# Mutating a minibinder against an archaeal ferredoxin

The target is ferredoxin from a Candidatus Woesearchaeota archaeon, or possibly one domain of it.

Target sequence: MAKYEIEFDQEACIGCGACTSVCEENWEMDDMKAKPKKKIISEKELAKNQQAEEICPVKCITIEKKE

Starting binder sequence: GSESLTFEEVVELLREIFKKMAEKFGVSSEKMEKHGDRMANGYARLMEKNGIPLNADSVEKFVEKHKDPLEKWFKVLANN

A model of the two together, with the target as the first chain:
Amino acid sequence: MAKYEIEFDQEACIGCGACTSVCEENWEMDDMKAKPKKKIISEKELAKNQQAEEICPVKCITIEKKE
Amino acid sequence: GSESLTFEEVVELLREIFKKMAEKFGVSSEKMEKHGDRMANGYARLMEKNGIPLNADSVEKFVEKHKDPLEKWFKVLANN
């Protein structure tokens, strides 16, 4: 099964909560910033995490396929 | 005068703009009450971080510049 790795730039995060609003399964607010619950996700978890990636206004979320 | 806005006035303006934009996508008032304030605060902080003057014209231009991620967000909220 394919695995994916999330890279999150916490310094760039503006704390808007967009990612948590679309993917509560893996994104939560930690004080003024977001953070992912899991850095390594499965293919089944990809779609909602990709929504979080796409809506981030500062593009602080990147998802890369692992080999 | 009224050209310059405080940070809190920018947040309030952004909340109202986002609410109006979200209505076009069918996002409920309840969803915007739940999520809109944090989003507006985030965008206001981004304006300050980028050195953008706090006034109504700059707010409108900044929202237009970021309409693509905002519209994607509204579409997701409308479908949830």
């Amino acid at each position: 099964m394919a695995k994916y790795e999330i890279e999150f730039d916490q310094e760039a995060c503006i704390g808007c909560g967009a990612c948590t609003s679309v993917c509560e399964e893996n994104w939560e607010m930690d004080d003024m910033k977001a953070k992912p619950k899991k850095k390594i996700i499965s293919e089944k978890e990809l779609a909602k995490n990709q929504q979080a990636e796409e809506i981030c206004p500062v593009k602080c979320i990147t998802i890369e396929k692992k080999e | 005068g009224s050209e310059s806005l405080t940070f809190e006035e920018v947040v309030e303006l952004l909340r109202e703009i986002f609410k109006k934009m979200a209505e076009k996508f069918g996002v409920s008032s309840e969803k915007m009450e739940k999520h809109g304030d944090r989003m507006a605060n985030g965008y206001a902080r981004l304006m300050e971080k980028n050195g953008i003057p706090l006034n109504a014209d700059s707010v409108e231009k900044f929202v237009e510049k970021h309409k693509d991620p905002l519209e994607k967000w509204f579409k997701v909220l409308a479908n949830n």

Every structure and binding outcome here comes from computation rather than experiment.

Design 1. The starting binder receives Y43Q and L46I in helix 2 and W73I in helix 3. Its Y43 rests on target P57 and its L46 on target I14 and V58, while its W73 covers target A18 and I55 and hydrogen-bonds to target S21. This binder is predicted to stick far worse than the start, which is retained. No reliable bound arrangement emerges, perhaps because three hydrophobic contacts are disturbed at once.

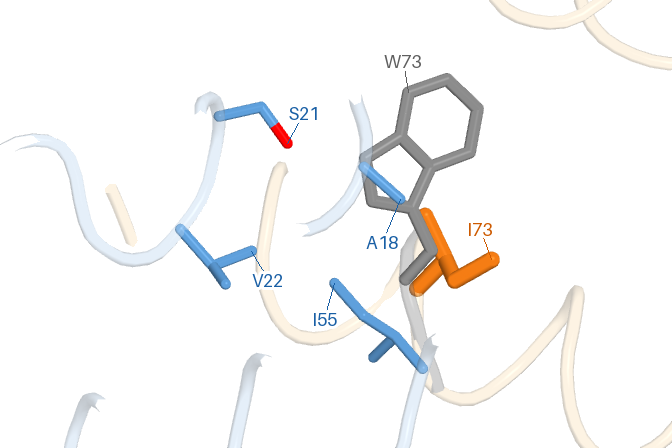
Binder mutation W73I near target A18, S21, V22 and I55, with the old side chain gray, the new one orange and target residues blue. In every panel, a dashed line is a polar contact in that particular model; the discussion ignores those that don't recur across predictions.

Design 2. K24R changes a helix 1 lysine that has no lasting contact with the target. Relative to the start, it is predicted to bind better, making this the best design so far. The arginine makes no lasting contact either, so the interface does not explain the gain.

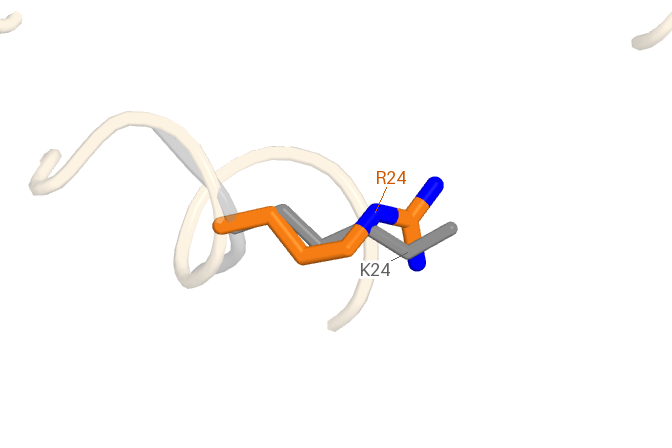
Binder mutation K24R, with no target residue close enough to draw.

Design 3. N50E changes a helix 2 residue with no steady target contact, and W73H replaces the tryptophan on target A18, S21 and I55. Here the pair raises predicted binding and is carried forward. Histidine keeps the contact with target A18 and the hydrogen bond to S21 but leaves I55. Binder N80 gains a hydrogen bond to the target S21 backbone, while binder H35 and M39 draw back from target S21 and C16. A smaller polar ring seems sufficient, though either mutation could supply the gain.

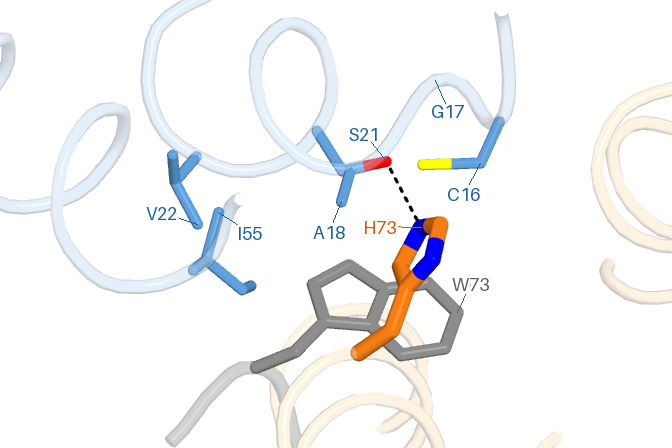
Binder mutation W73H near target A18, S21, V22 and I55.

Design 4. The binder is altered by R38H, in helix 2 against target G15, C16 and M29, and V76L, in helix 3 against target S21 and V22. Its modelled grip loosens greatly, and both are dropped. Binder L76 touches target V22 and I55, and binder K34 gains a salt bridge to target E24, but the histidine reaches only target M29. It may be too short to lie along the target loop.

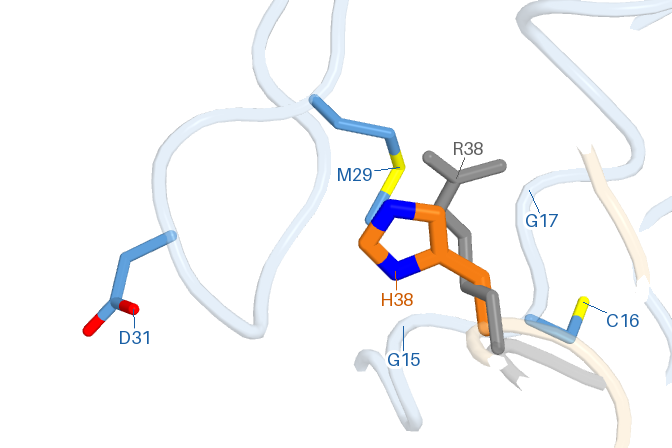
Binder mutation R38H near target G15, C16, G17 and M29.

Design 5. Y43I replaces the tyrosine now lying against target C16 and P57. The binder bearing it is expected to stick far worse than the best design so far, and is set aside. It cannot be placed on the target with confidence, suggesting that a short, branched side chain cannot stand in for the ring.

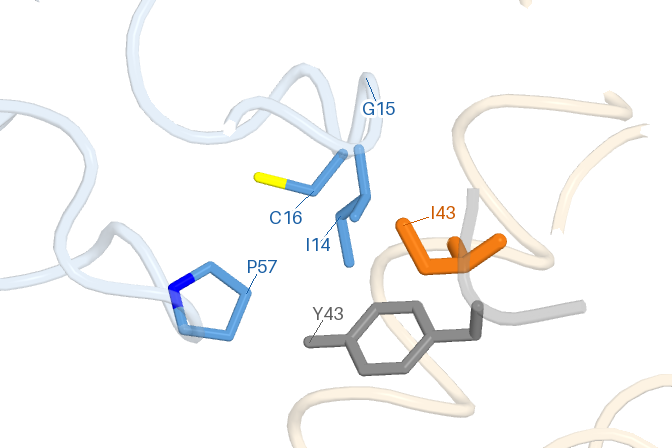
Binder mutation Y43I near target I14, C16 and P57.

Design 6. M39R and L77F change residues that only graze target C16 and S21, respectively. Relative to the best design so far, the pair is predicted to bind far worse and is discarded. No dependable complex forms in the model. A partly buried charge or an oversized ring could be responsible.

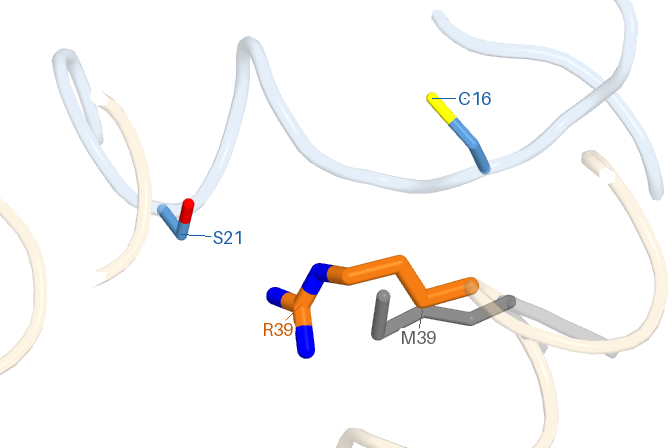
Binder mutation M39R near target C16 and S21.

Design 7. H35K, K49D and N80E come together. Binder H35 brushes target S21, whose backbone hydrogen-bonds with binder N80. Binder K49 bonds to the backbone of target E11 and A12, near the like-charged target K33. Here predicted binding falls sharply, and none is kept. The new lysine still only brushes the target, and the hydrogen bonds from positions 49 and 80 vanish, plausibly because carboxylates cannot donate to backbone carbonyls.

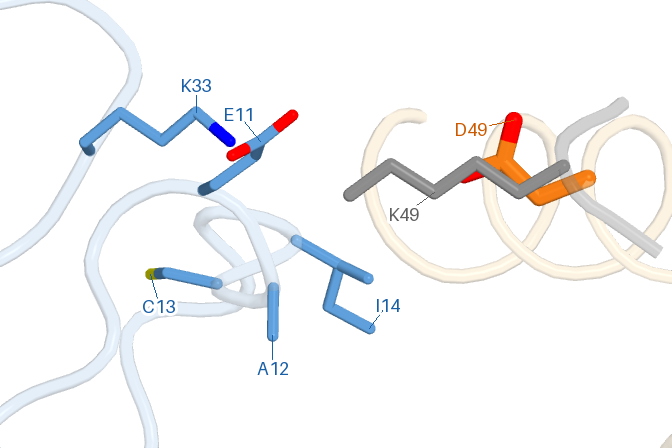
Binder mutation K49D near target E11, A12 and K33.

Design 8. The binder is altered by R38L, K72R and V76K. Its R38 lies on target G15, C16 and M29, its K72 on target I55, and its V76 on target S21 and V22. Its computed grip becomes much weaker, so the mutations are dropped. Its position on the target is now uncertain. Lost reach at 38 or a charge against nonpolar target V22 may contribute.

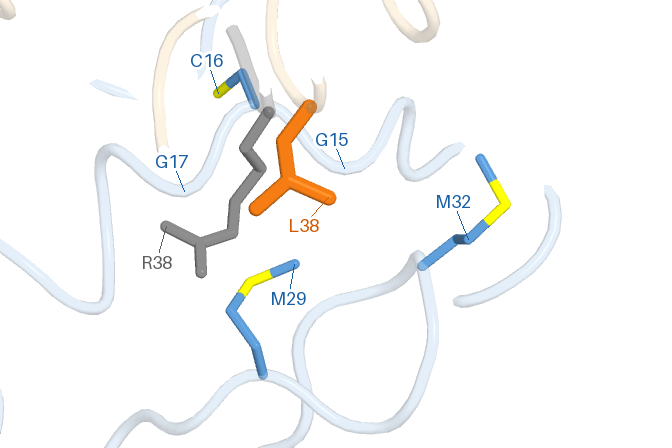
Binder mutation R38L near target G15, C16, G17 and M29.

Design 9. H35F replaces the histidine skimming target S21, and P69D a helix 3 proline resting on target P57. This binder is predicted to stick far worse than the best design so far and is not kept. The contacts hardly change and offer no clear explanation, although an aspartate may pay a price for shedding water beside proline.

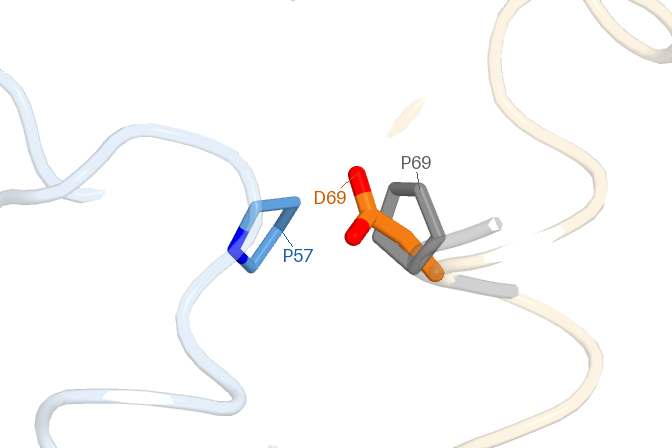
Binder mutation P69D near target P57.

Design 10. K49V replaces the lysine bonded to the backbone of target E11 and A12, and H73Y the histidine on target A18 and S21. Relative to the best design so far, the pair is expected to bind far worse and is rejected. Tyrosine spreads over target A18, S21, V22 and I55, but valine makes no steady contact, and binder positions 49, 73 and 80 lose their hydrogen bonds. Wider packing apparently does not compensate.

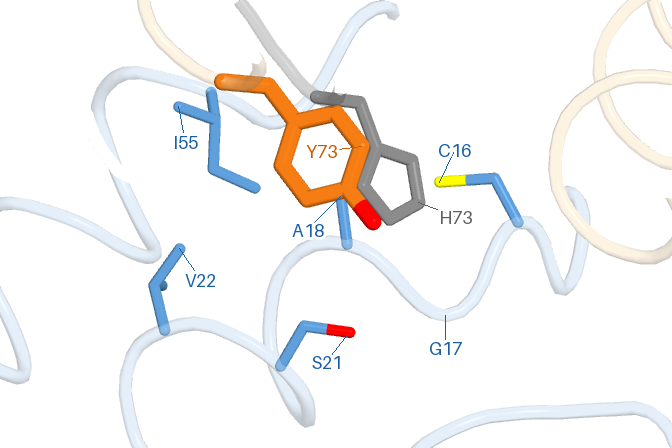
Binder mutation H73Y near target A18, S21, V22 and I55.

Design 11. R38W changes the arginine along target G15, C16 and M29, and H73I the histidine on target A18 and S21. Here the mutations greatly lower predicted binding, and neither is kept. Tryptophan touches target G17 and M29, while isoleucine touches target A18 and I55. Losing both the packing on target C16 and the hydrogen bond to target S21 may account for the drop.

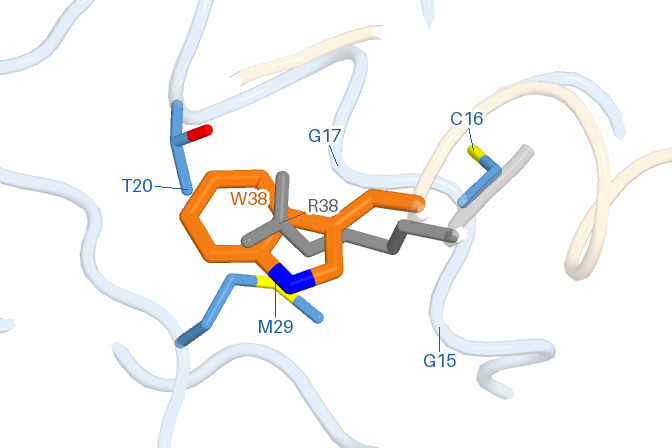
Binder mutation R38W near target G15, C16, G17 and M29.

Design 12. The binder is altered by V76Y, where valine meets target S21 and V22. Its modelled grip loosens, so valine stays. Tyrosine touches the same residues and binder H73 gains contact with target I55, but binder N80 loses its bond to the target S21 backbone. The large ring may displace the binder's end.

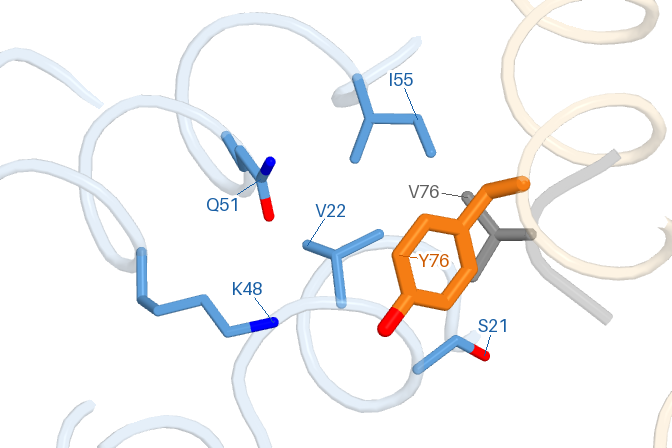
Binder mutation V76Y near target S21, V22, Q51 and I55.

Design 13. Y43R replaces the ring on target C16 and P57. The binder bearing it is predicted to stick worse than the best design so far, so tyrosine remains. Arginine holds only target P57. The loss is milder than with isoleucine, perhaps because a long side chain with a flat tip partly imitates the ring.

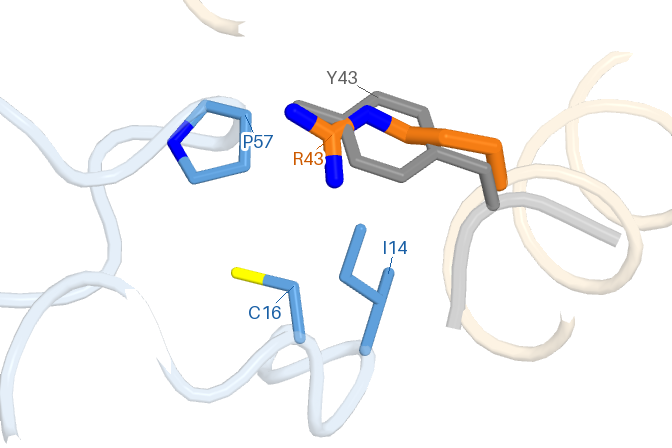
Binder mutation Y43R near target I14, C16 and P57.

Design 14. Y43V changes that same tyrosine, and R45W a helix 2 arginine hydrogen-bonded to the backbone of target I14. Relative to the best design so far, the pair is computed to bind far worse and is dropped. No trustworthy placement is found. This fits a need for reach at 43, although the bulky tryptophan could also be at fault.

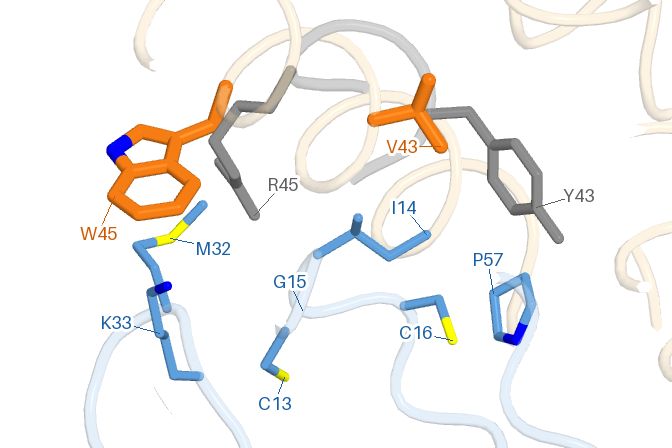
Binder mutations R45W and Y43V near target I14, G15, C16 and P57.

Design 15. K49R replaces the lysine bonded to target E11 and A12, and H73F the histidine on target A18 and S21. Here predicted binding holds about steady, and the best design so far stands. Arginine keeps a backbone bond to target A12. Phenylalanine covers target A18, S21, V22 and I55, and binder H35 takes over hydrogen bonding to target S21 from positions 73 and 80. These polar contacts may explain the contrast with design 10.

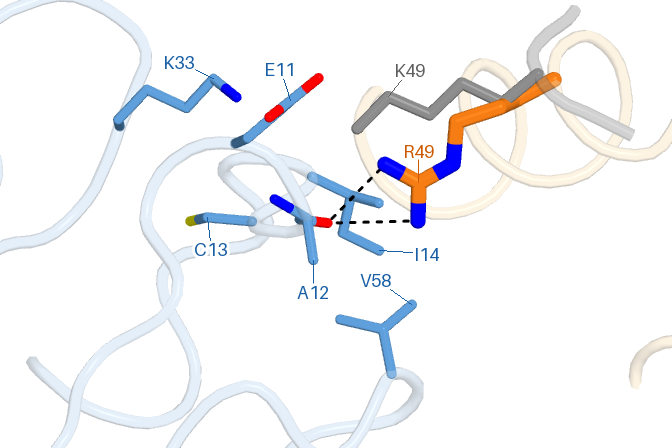
Binder mutation K49R near target E11, A12 and K33.

Design 16. The binder is altered by V76L, against target S21 and V22, and N80Q, at the terminal residue bonded to the target S21 backbone. Its predicted grip tightens, and both are carried forward. Leucine meets target V22 and Q51, glutamine preserves the bond, and binder H35, R38 and P69 gain contacts with target S21, G17 and I55, respectively, though binder K49 releases target E11. The longer side chains may suit each other. V76L also appears in design 4, so its value may depend on the accompanying mutation.

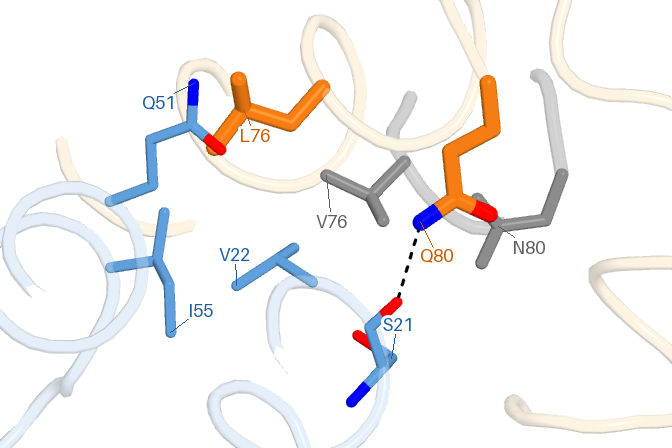
Binder mutations V76L and N80Q near target S21, V22, Q51 and I55.

Design 17. R38M, M39L and K72L come together. At this stage binder R38 lies on target C16, G17 and M29, binder M39 shares a backbone hydrogen bond with target C16, and binder K72 grazes target E54 and I55. This binder is predicted to stick better than the best design so far, and replaces it. Methionine keeps the arginine's contacts, binder L39 adds packing on target C16, and binder L72 settles onto target E54 and I55. Binder R45 gains a bond to the target G15 backbone, while binder Y43 leaves target C16. Closer hydrophobic packing probably helps, but no single mutation can be credited.

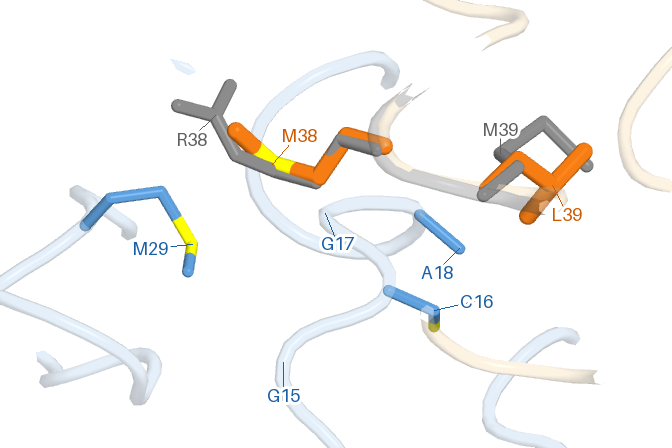
Binder mutations R38M and M39L near target C16, G17 and M29.

Design 18. R45Y replaces the arginine bonded to the backbone of target I14 and G15, L46T the leucine on target I14 and V58, and L76P the leucine on target V22 and Q51. Relative to the best design so far, the set is predicted to bind far worse and is discarded. No convincing complex emerges. Lost hydrogen bonds, reduced nonpolar surface and a proline within helix 3 are all plausible causes.

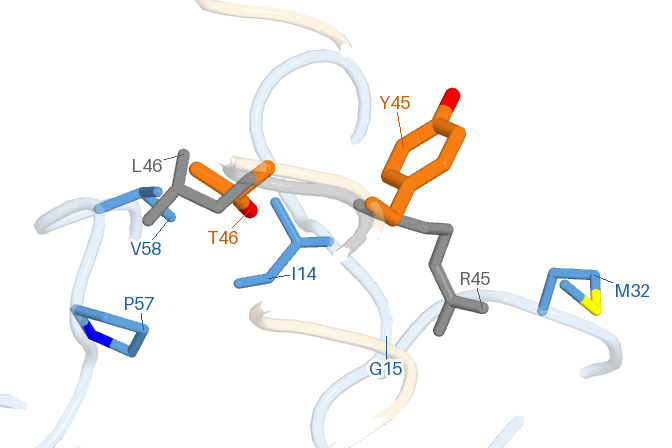
Binder mutations L46T and R45Y near target I14, G15 and V58.

Design 17 is the best overall and is predicted to bind far better than the start, in a confidently modelled complex. It carries K24R, R38M, M39L, N50E, K72L, W73H, V76L and N80Q.

Final binder sequence: GSESLTFEEVVELLREIFKKMAERFGVSSEKMEKHGDMLANGYARLMEKEGIPLNADSVEKFVEKHKDPLELHFKLLANQ

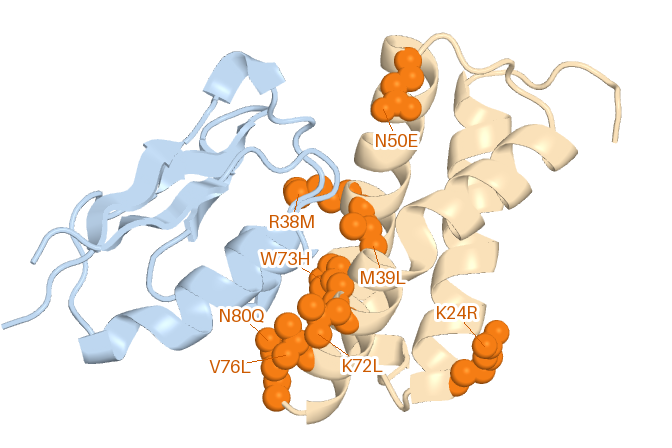
The final complex, with the target pale blue, the binder pale orange and side chains that differ from the start as orange spheres.

The predictions favor a binder that combines fitted nonpolar side chains with hydrogen bonds to the target's backbone. In helix 2, the clearest preference is tyrosine at 43, against target P57. The favored combination also has flexible methionine at 38 across target C16, G17 and M29, leucine at 39 on target C16, leucine at 46 on target I14 and V58, and arginine at 45 bonding to target I14 and G15. In and just after helix 3, it has leucines at 72 and 76 by target I55 and V22, with histidine at 73 and glutamine at 80 bonding to target S21.

The predictions disfavor isoleucine or arginine at binder position 43 and tyrosine at 76. Combined mutations also argue, less certainly, against histidine, leucine or tryptophan at 38, new charges at 39, 69, 76 or 80, losing the long hydrogen-bond donors at 45 and 49, and proline at 76.